A binder for this site on the T9SS type B sorting domain-containing protein of Aureivirga marina has to reconcile two kinds of chemistry. The strands and adjoining loops expose aromatic rings, which invite nonpolar cover, among lysines, arginines and acids that are costly to bury without a partner. Every binding effect described here is a prediction, drawn from structures that were themselves computed rather than measured.

The target sequence was: GGGCENPVLAFGVIDFPKYFTPNNDGIHDVWKIQGLESGDYESIEIYIFDRYGKVITKLDPQTGWNGLSLRGNPLPSTDYWFTLDIVKKVGRLDDGSAVNRRFTRKGHFSLIRR

The starting binder, with five helices, was the initial baseline: EESFEEYLLRLEDSPKYKEFQRKMEEAGGPEPFFEAFEEEVSVEDFIEALKNGKLLEFQLKIFAKLLQ

In silico complex, binder last:
């Protein structure tokens, strides 16, 4: 009995790095939410903003954030915030319409220039 | 039409947004804003304001509440 569905497999494990070091040494040069590439998502929206609440950019989940402003200038070593808003199809009704689940998070991380 | 990036750049240059940032710095920095953001701001409300071009109004509302 009972459907032993594993809901973790529907979303996978999503990890939010606490810091990155955009110094072009090949190590932690971008800030990127981990685990999004494995999902069947209807949408993924990620925004980065600074300590004043200014939205810096809409983040491409595939490439991450390199610590630059939209104008290409290096931003300072300090804390930054993000929001994550994802929608995943988790099923289908008898009429073929999708059943979706929305998952949202907010958090922060540190940009550290060595 | 205006892209999201163009919107963000226009917002950054607006006099009201520049005054908002100046007031934050005069109040001792951004910590009061982030306390409200952590405690009182839903992600859904923040994203909705951002997508509807109402981000400045949303931020001013939060900041005014912090100054009470």
């Amino acid at each position: 009995g009972g459907g032993c569905e594993n809901p973790v497999l529907a979303f996978g494990v999503i990890d939010f790095p606490k810091y990155f070091t955009p110094n072009n040494d090949g190590i932690h040069d971008v800030w990127k939410i981990q685990g999004l590439e494995s999902g069947d998502y209807e949408s993924i929206e990620i925004y980065i903003f600074d300590r004043y609440g200014k939205v810096i950019t809409k983040l491409d989940p595939q490439t991450g954030w390199n610590g630059l402003s939209l104008r290409g200038n290096p931003l300072p070593s300090t804390d930054y915030w993000f929001t994550l808003d994802i929608v995943k199809k988790v099923g289908r009704l008898d009429d073929g319409s999708a059943v979706n689940r929305r998952f949202t998070r907010k958090g922060h991380f540190s940009l550290i220039r060595r | 039409e205006e892209s999201f990036e163009e919107y963000l750049l226009r917002l950054e240059d607006s006099p009201k947004y520049k005054e908002f940032q100046r007031k934050m710095e005069e109040a001792g920095g951004p910590e009061p804003f982030f306390e409200a953001f952590e405690e009182e701001v839903s992600v859904e409300d923040f994203i909705e304001a951002l997508k509807n071009g109402k981000l400045l109004e949303f931020q001013l509302k939060i900041f005014a509440k912090l100054l009470q």

The first candidate put aspartate in place of Glu12 in helix 1 and tryptophan in place of Lys51 in helix 4. These had formed salt bridges with the target's Lys54 and Glu45, respectively. With the pair, the binder's predicted hold loosened. No reliable bound arrangement emerged, so disruption of those bridges was only a plausible explanation.

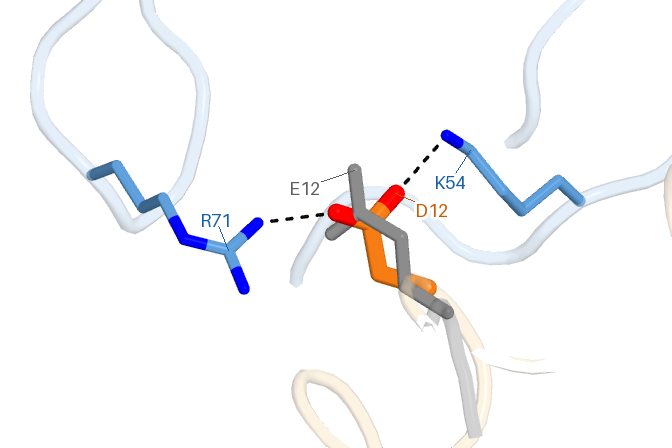
Aspartate in place of Glu12 near Lys54 and Arg71, with the old side chain gray, the new one orange and target residues blue. Here and below, any dashes link polar atoms that lie close in one sampled model; only those that persist from model to model count as bonds in the text.

Next came isoleucine in place of Phe4, a helix 1 residue that had rested against the target's Tyr47 and Lys58. Modeled affinity rose, and this became the baseline. Ile4 kept Tyr47 and let go of Lys58, suggesting that a compact nonpolar group fitted better beside the tyrosine.

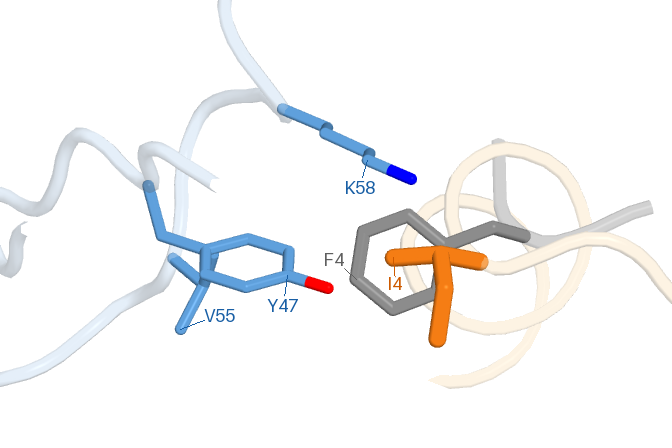
Isoleucine in place of Phe4, with the target's Tyr47, Val55 and Lys58.

Helix 4 then received glutamate in place of Phe46, which had covered the target's Phe49, Val55 and Thr83, and isoleucine in place of Lys51, the partner of target Glu45. This variant was predicted to perform worse than the baseline. The binder docked differently, with Glu46 just grazing target Arg101 and Ile51 making no lasting contact. A charge probably suited the nonpolar patch poorly, though the lost salt bridge could also have mattered.

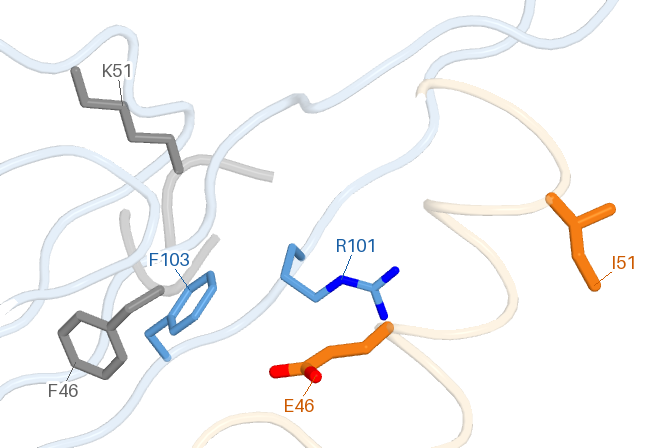
Glutamate in place of Phe46 and isoleucine in place of Lys51, with the old binder overlaid on the new pose and the target's Arg101 and Phe103 drawn.

Another candidate had lysine in place of Glu44 and phenylalanine in place of Gln59. Glu44 had lain against target Arg102 and hydrogen-bonded to Thr104, while Gln59, in helix 5, had bonded to the target backbone at Tyr52 and Gly53. With these substitutions, the computed grip weakened. Lys44 brought a positive charge close to Arg102, and Phe59 touched Gly53 but could offer no side-chain hydrogen bond. Either could have been responsible.

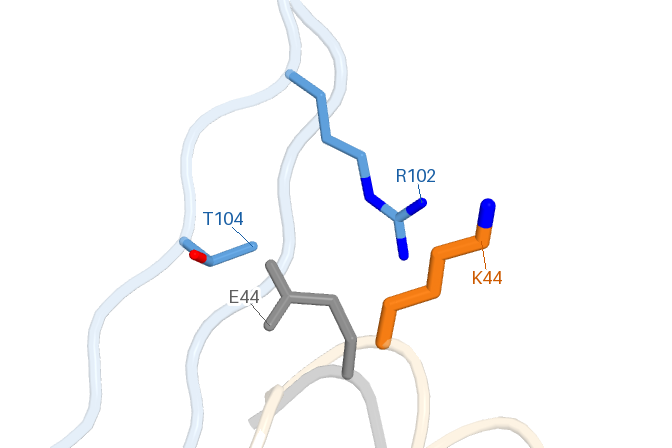
Lysine in place of Glu44, with the target's Arg102 and Thr104.

Valine in place of Leu66 altered a helix 5 position that had no persistent contact with the target. Predicted affinity held about steady, and the baseline stayed. Val66 also remained clear of the target, consistent with the small effect.

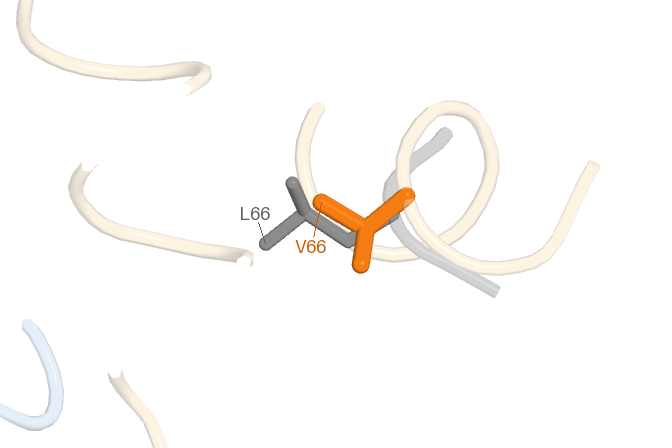
Valine in place of Leu66, with no target residue near enough to draw.

The following candidate combined leucine in place of Glu12, tryptophan in place of Phe37 and isoleucine in place of Val43. Glu12 had paired with the target's Lys54 and Arg71; Phe37, in helix 3, had met Phe49, Trp81 and Lys106; and Val43, in helix 4, had touched Thr83, Thr104 and Lys106. The variant fared worse than the baseline in the model. Leu12 could form no salt bridges, and Trp37 lost side-chain contact with Trp81 and Lys106. These losses perhaps outweighed the reach of Ile43 to target Arg105.

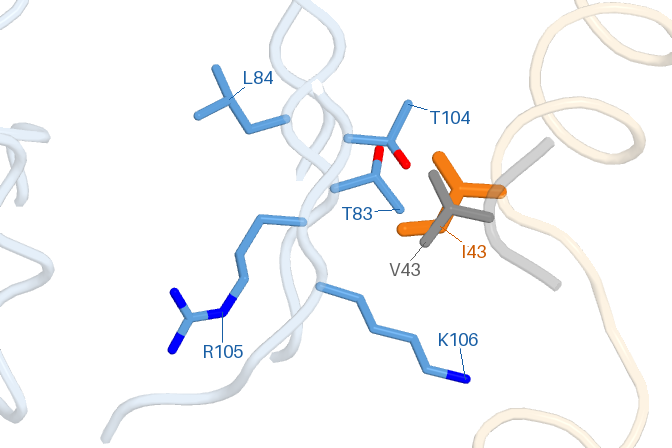
Isoleucine in place of Val43, with the target's Thr83, Thr104, Arg105 and Lys106.

Tryptophan was then tried in place of Ile4, which sat against target Tyr47. With it, the predicted hold slackened. The indole left Tyr47 for the target's Thr57 and Lys58. Isoleucine had now outdone both aromatics here, suggesting that a close fit to the tyrosine mattered more than size.

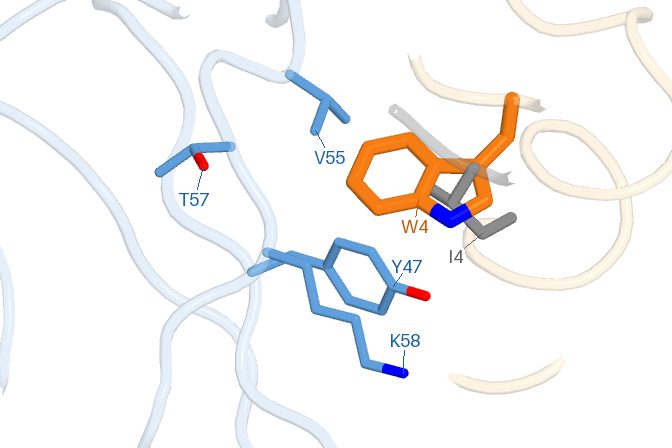
Tryptophan in place of Ile4, with the target's Tyr47, Thr57 and Lys58.

Alanine in place of Val43 trimmed the side chain that met the target's Thr83, Thr104 and Lys106. Computed affinity was about the same, and valine was retained. Ala43 only brushed those residues, but the binder's Ile47 picked up Thr83 while losing target Tyr47, which may have compensated.

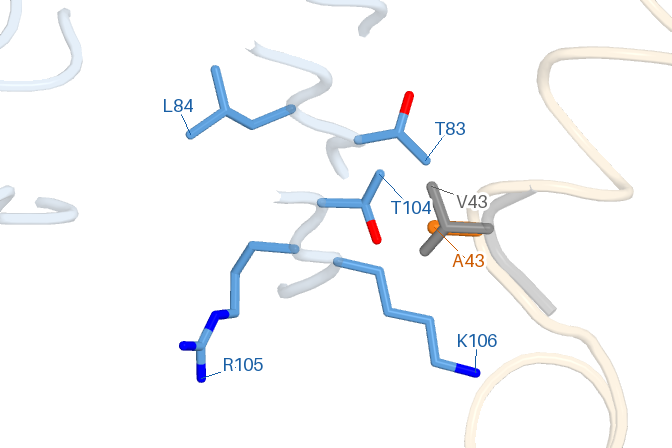
Alanine in place of Val43, with the target's Thr83, Thr104 and Lys106.

In helix 2, leucine went in place of Phe20, which had only skimmed target Tyr52. This variant was predicted to outperform the baseline and replaced it. Leu20 had no sustained contact with the target, but the binder's Phe46 gained target Tyr47. The benefit may have come indirectly, from how the helices settled together.

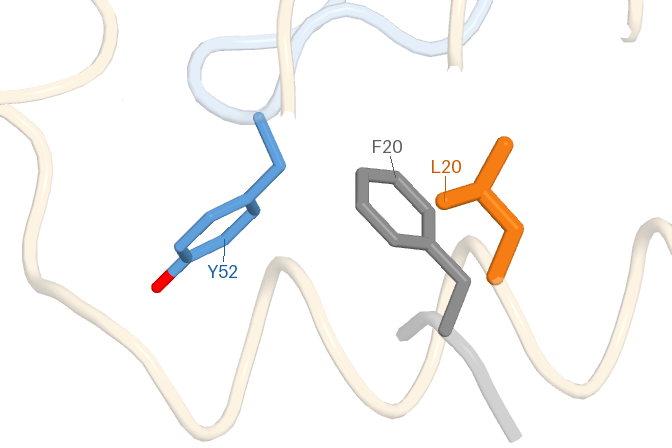
Leucine in place of Phe20, with the target's Tyr52.

Valine in place of Ile47 was paired with methionine in place of Gln59. Ile47 had leaned on the target's Tyr47 and Asp85, and Gln59 had hydrogen-bonded to the backbone of Gly53. With both, the modeled hold was essentially unchanged, and neither was kept. Val47 made only glancing contacts, and Met59 lay against Gly53 without the bond, so the old interactions were apparently dispensable or offset.

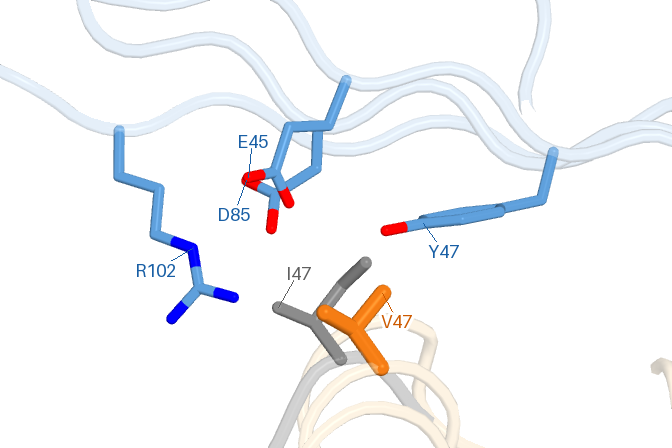
Valine in place of Ile47, with the target's Glu45, Tyr47 and Asp85.

The next candidate had lysine in place of Phe34, which had touched the target's Asp79 and Trp81 from helix 3, and arginine in place of Gln59, the backbone partner of target Gly53. Predicted affinity increased, and both entered the baseline. Lys34 stayed against Trp81, while Arg59 bonded to the target backbone at Tyr52 and Gly53 and lay along Gly53 and Lys54. Arginine's combination of reach and hydrogen-bond donors may have helped, but the credit could not be divided.

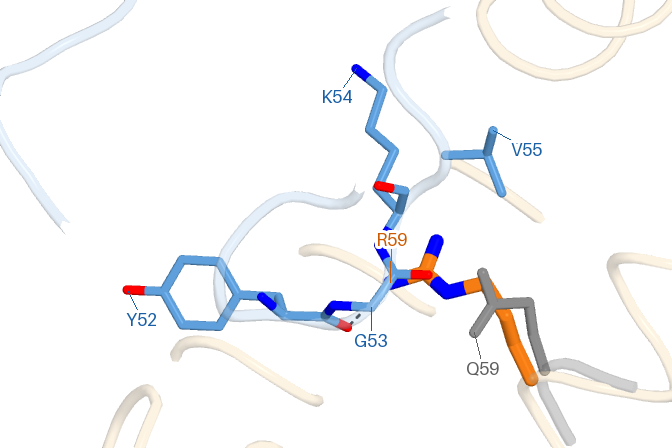
Arginine in place of Gln59, with the target's Tyr52, Gly53 and Lys54.

Aspartate in place of Gln21 came with alanine in place of Pro30. Gln21, in helix 2, had hydrogen-bonded to target Asp50 and touched Tyr52 and Lys54; Pro30, in helix 3, had abutted target Arg51. The computed performance surpassed the baseline, and the pair was carried forward. Asp21 formed a salt bridge with Lys54, Ala30 kept Arg51, and the binder's Glu25 gained a hydrogen bond to Tyr52, although Arg59 lost its bond to Gly53. The new charge pairing was a likely contributor, though it was not tested alone.

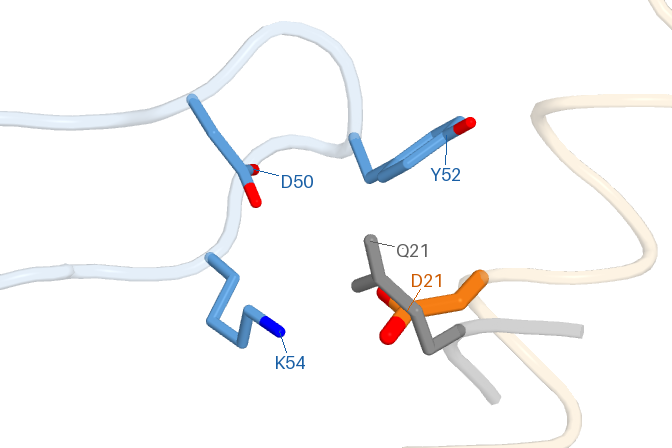
Aspartate in place of Gln21, with the target's Asp50, Tyr52 and Lys54.

Glutamine in place of Glu1, lysine in place of Glu39 and valine in place of Leu66 were then introduced together. Of the old residues, only Glu39 had even brushed the target, at Lys106. With this set, the predicted hold tightened, giving a new baseline. The replacements were just as peripheral, and the binder's Glu12 lost its bridge to target Lys54, so the contacts did not explain the gain.

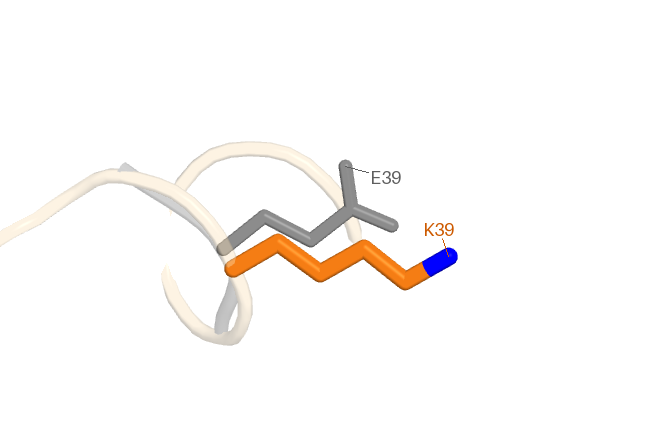
Lysine in place of Glu39, with no target residue close enough to show.

Glutamine in place of Phe46 changed the ring that now spanned the target's Tyr47, Phe49, Val55 and Thr83. Modeled affinity fell sharply. Gln46 hydrogen-bonded to the target backbone at Gly53 and Val55 but gave up Tyr47 and Thr83, and the binder's Leu8 lost target Val55 and Thr57. As the glutamate variant had hinted, a polar group seemed a poor replacement for broad nonpolar cover.

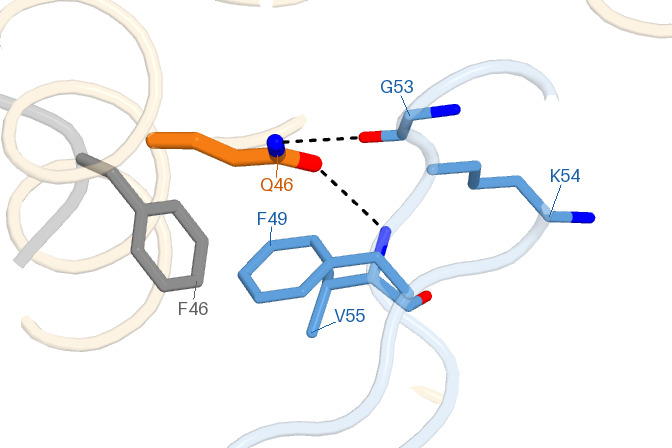
Glutamine in place of Phe46, with the old binder overlaid on the new pose and the target's Phe49, Gly53 and Val55 drawn.

Another candidate carried phenylalanine in place of Asp21, aspartate in place of Glu44 and valine in place of Leu50. Asp21 had paired with target Lys54, Glu44 had bonded to Thr104, and Leu50, in helix 4, had touched Tyr47. The variant was predicted to perform far worse than the baseline. Phe21 lay across Tyr52, Gly53 and Lys54 with no charge to offer, Asp44 traded Thr104 for a salt bridge with target Arg102, and Val50 still met Tyr47. The binder's Glu25 also lost its bond to Tyr52. The forfeited polar interactions may have been costly, but no single substitution could be blamed.

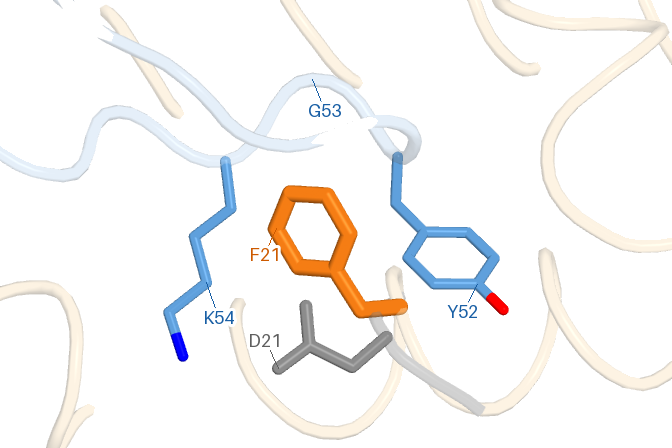
Phenylalanine in place of Asp21, with the target's Tyr52, Gly53 and Lys54.

Valine was put in place of Phe37, whose ring lay among the target's Phe49, Trp81, Thr83 and Lys106. With it, the computed hold loosened greatly. Val37 preserved the backbone hydrogen bond to Lys106, but its side chain reached only Trp81. Taken with the tryptophan variant, this suggested that phenylalanine had the shape to span this surface.

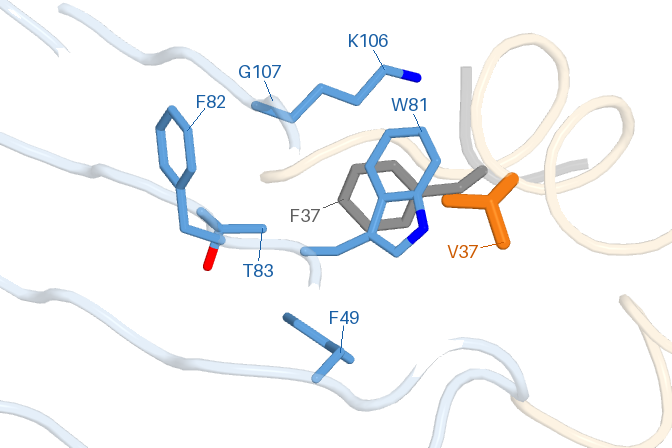
Valine in place of Phe37, with the target's Phe49, Trp81, Thr83 and Lys106.

The best design overall was the thirteenth candidate, carrying Gln1, Ile4, Leu20, Asp21, Ala30, Lys34, Lys39, Arg59 and Val66. It was predicted to bind far better than the start, through a confidently modeled interface.

Its sequence was: QESIEEYLLRLEDSPKYKELDRKMEEAGGAEPFKEAFEKEVSVEDFIEALKNGKLLEFRLKIFAKVLQ

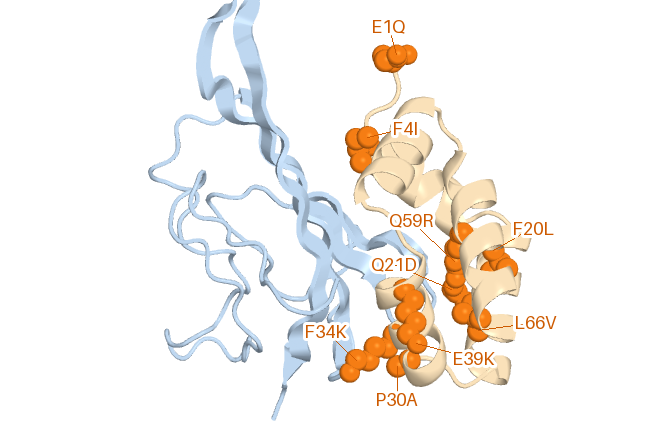
The whole final complex, with the target pale blue, the binder pale orange and side chains that differ from the start as orange spheres.

Above all, the predictions favored phenylalanine at binder positions 37 and 46, covering the target's Tyr47, Phe49, Val55, Trp81 and Thr83. They also preferred compact aliphatic residues at position 4, beside Tyr47, and at position 20, just off the interface. Around this center, the best model placed binder acids at 12 and 13 against target Arg71, Asp21 against Lys54, Glu44 by Arg102 and Thr104, and Arg59 at the backbone of Tyr52, although none of these was tested in isolation. Positions 43 and 66 tolerated smaller side chains. The predictions argued against a polar residue at 46, valine at 37 and bulky aromatics at 4, and more tentatively against a positive charge facing Arg102 or removal of the acids at 12 and 21.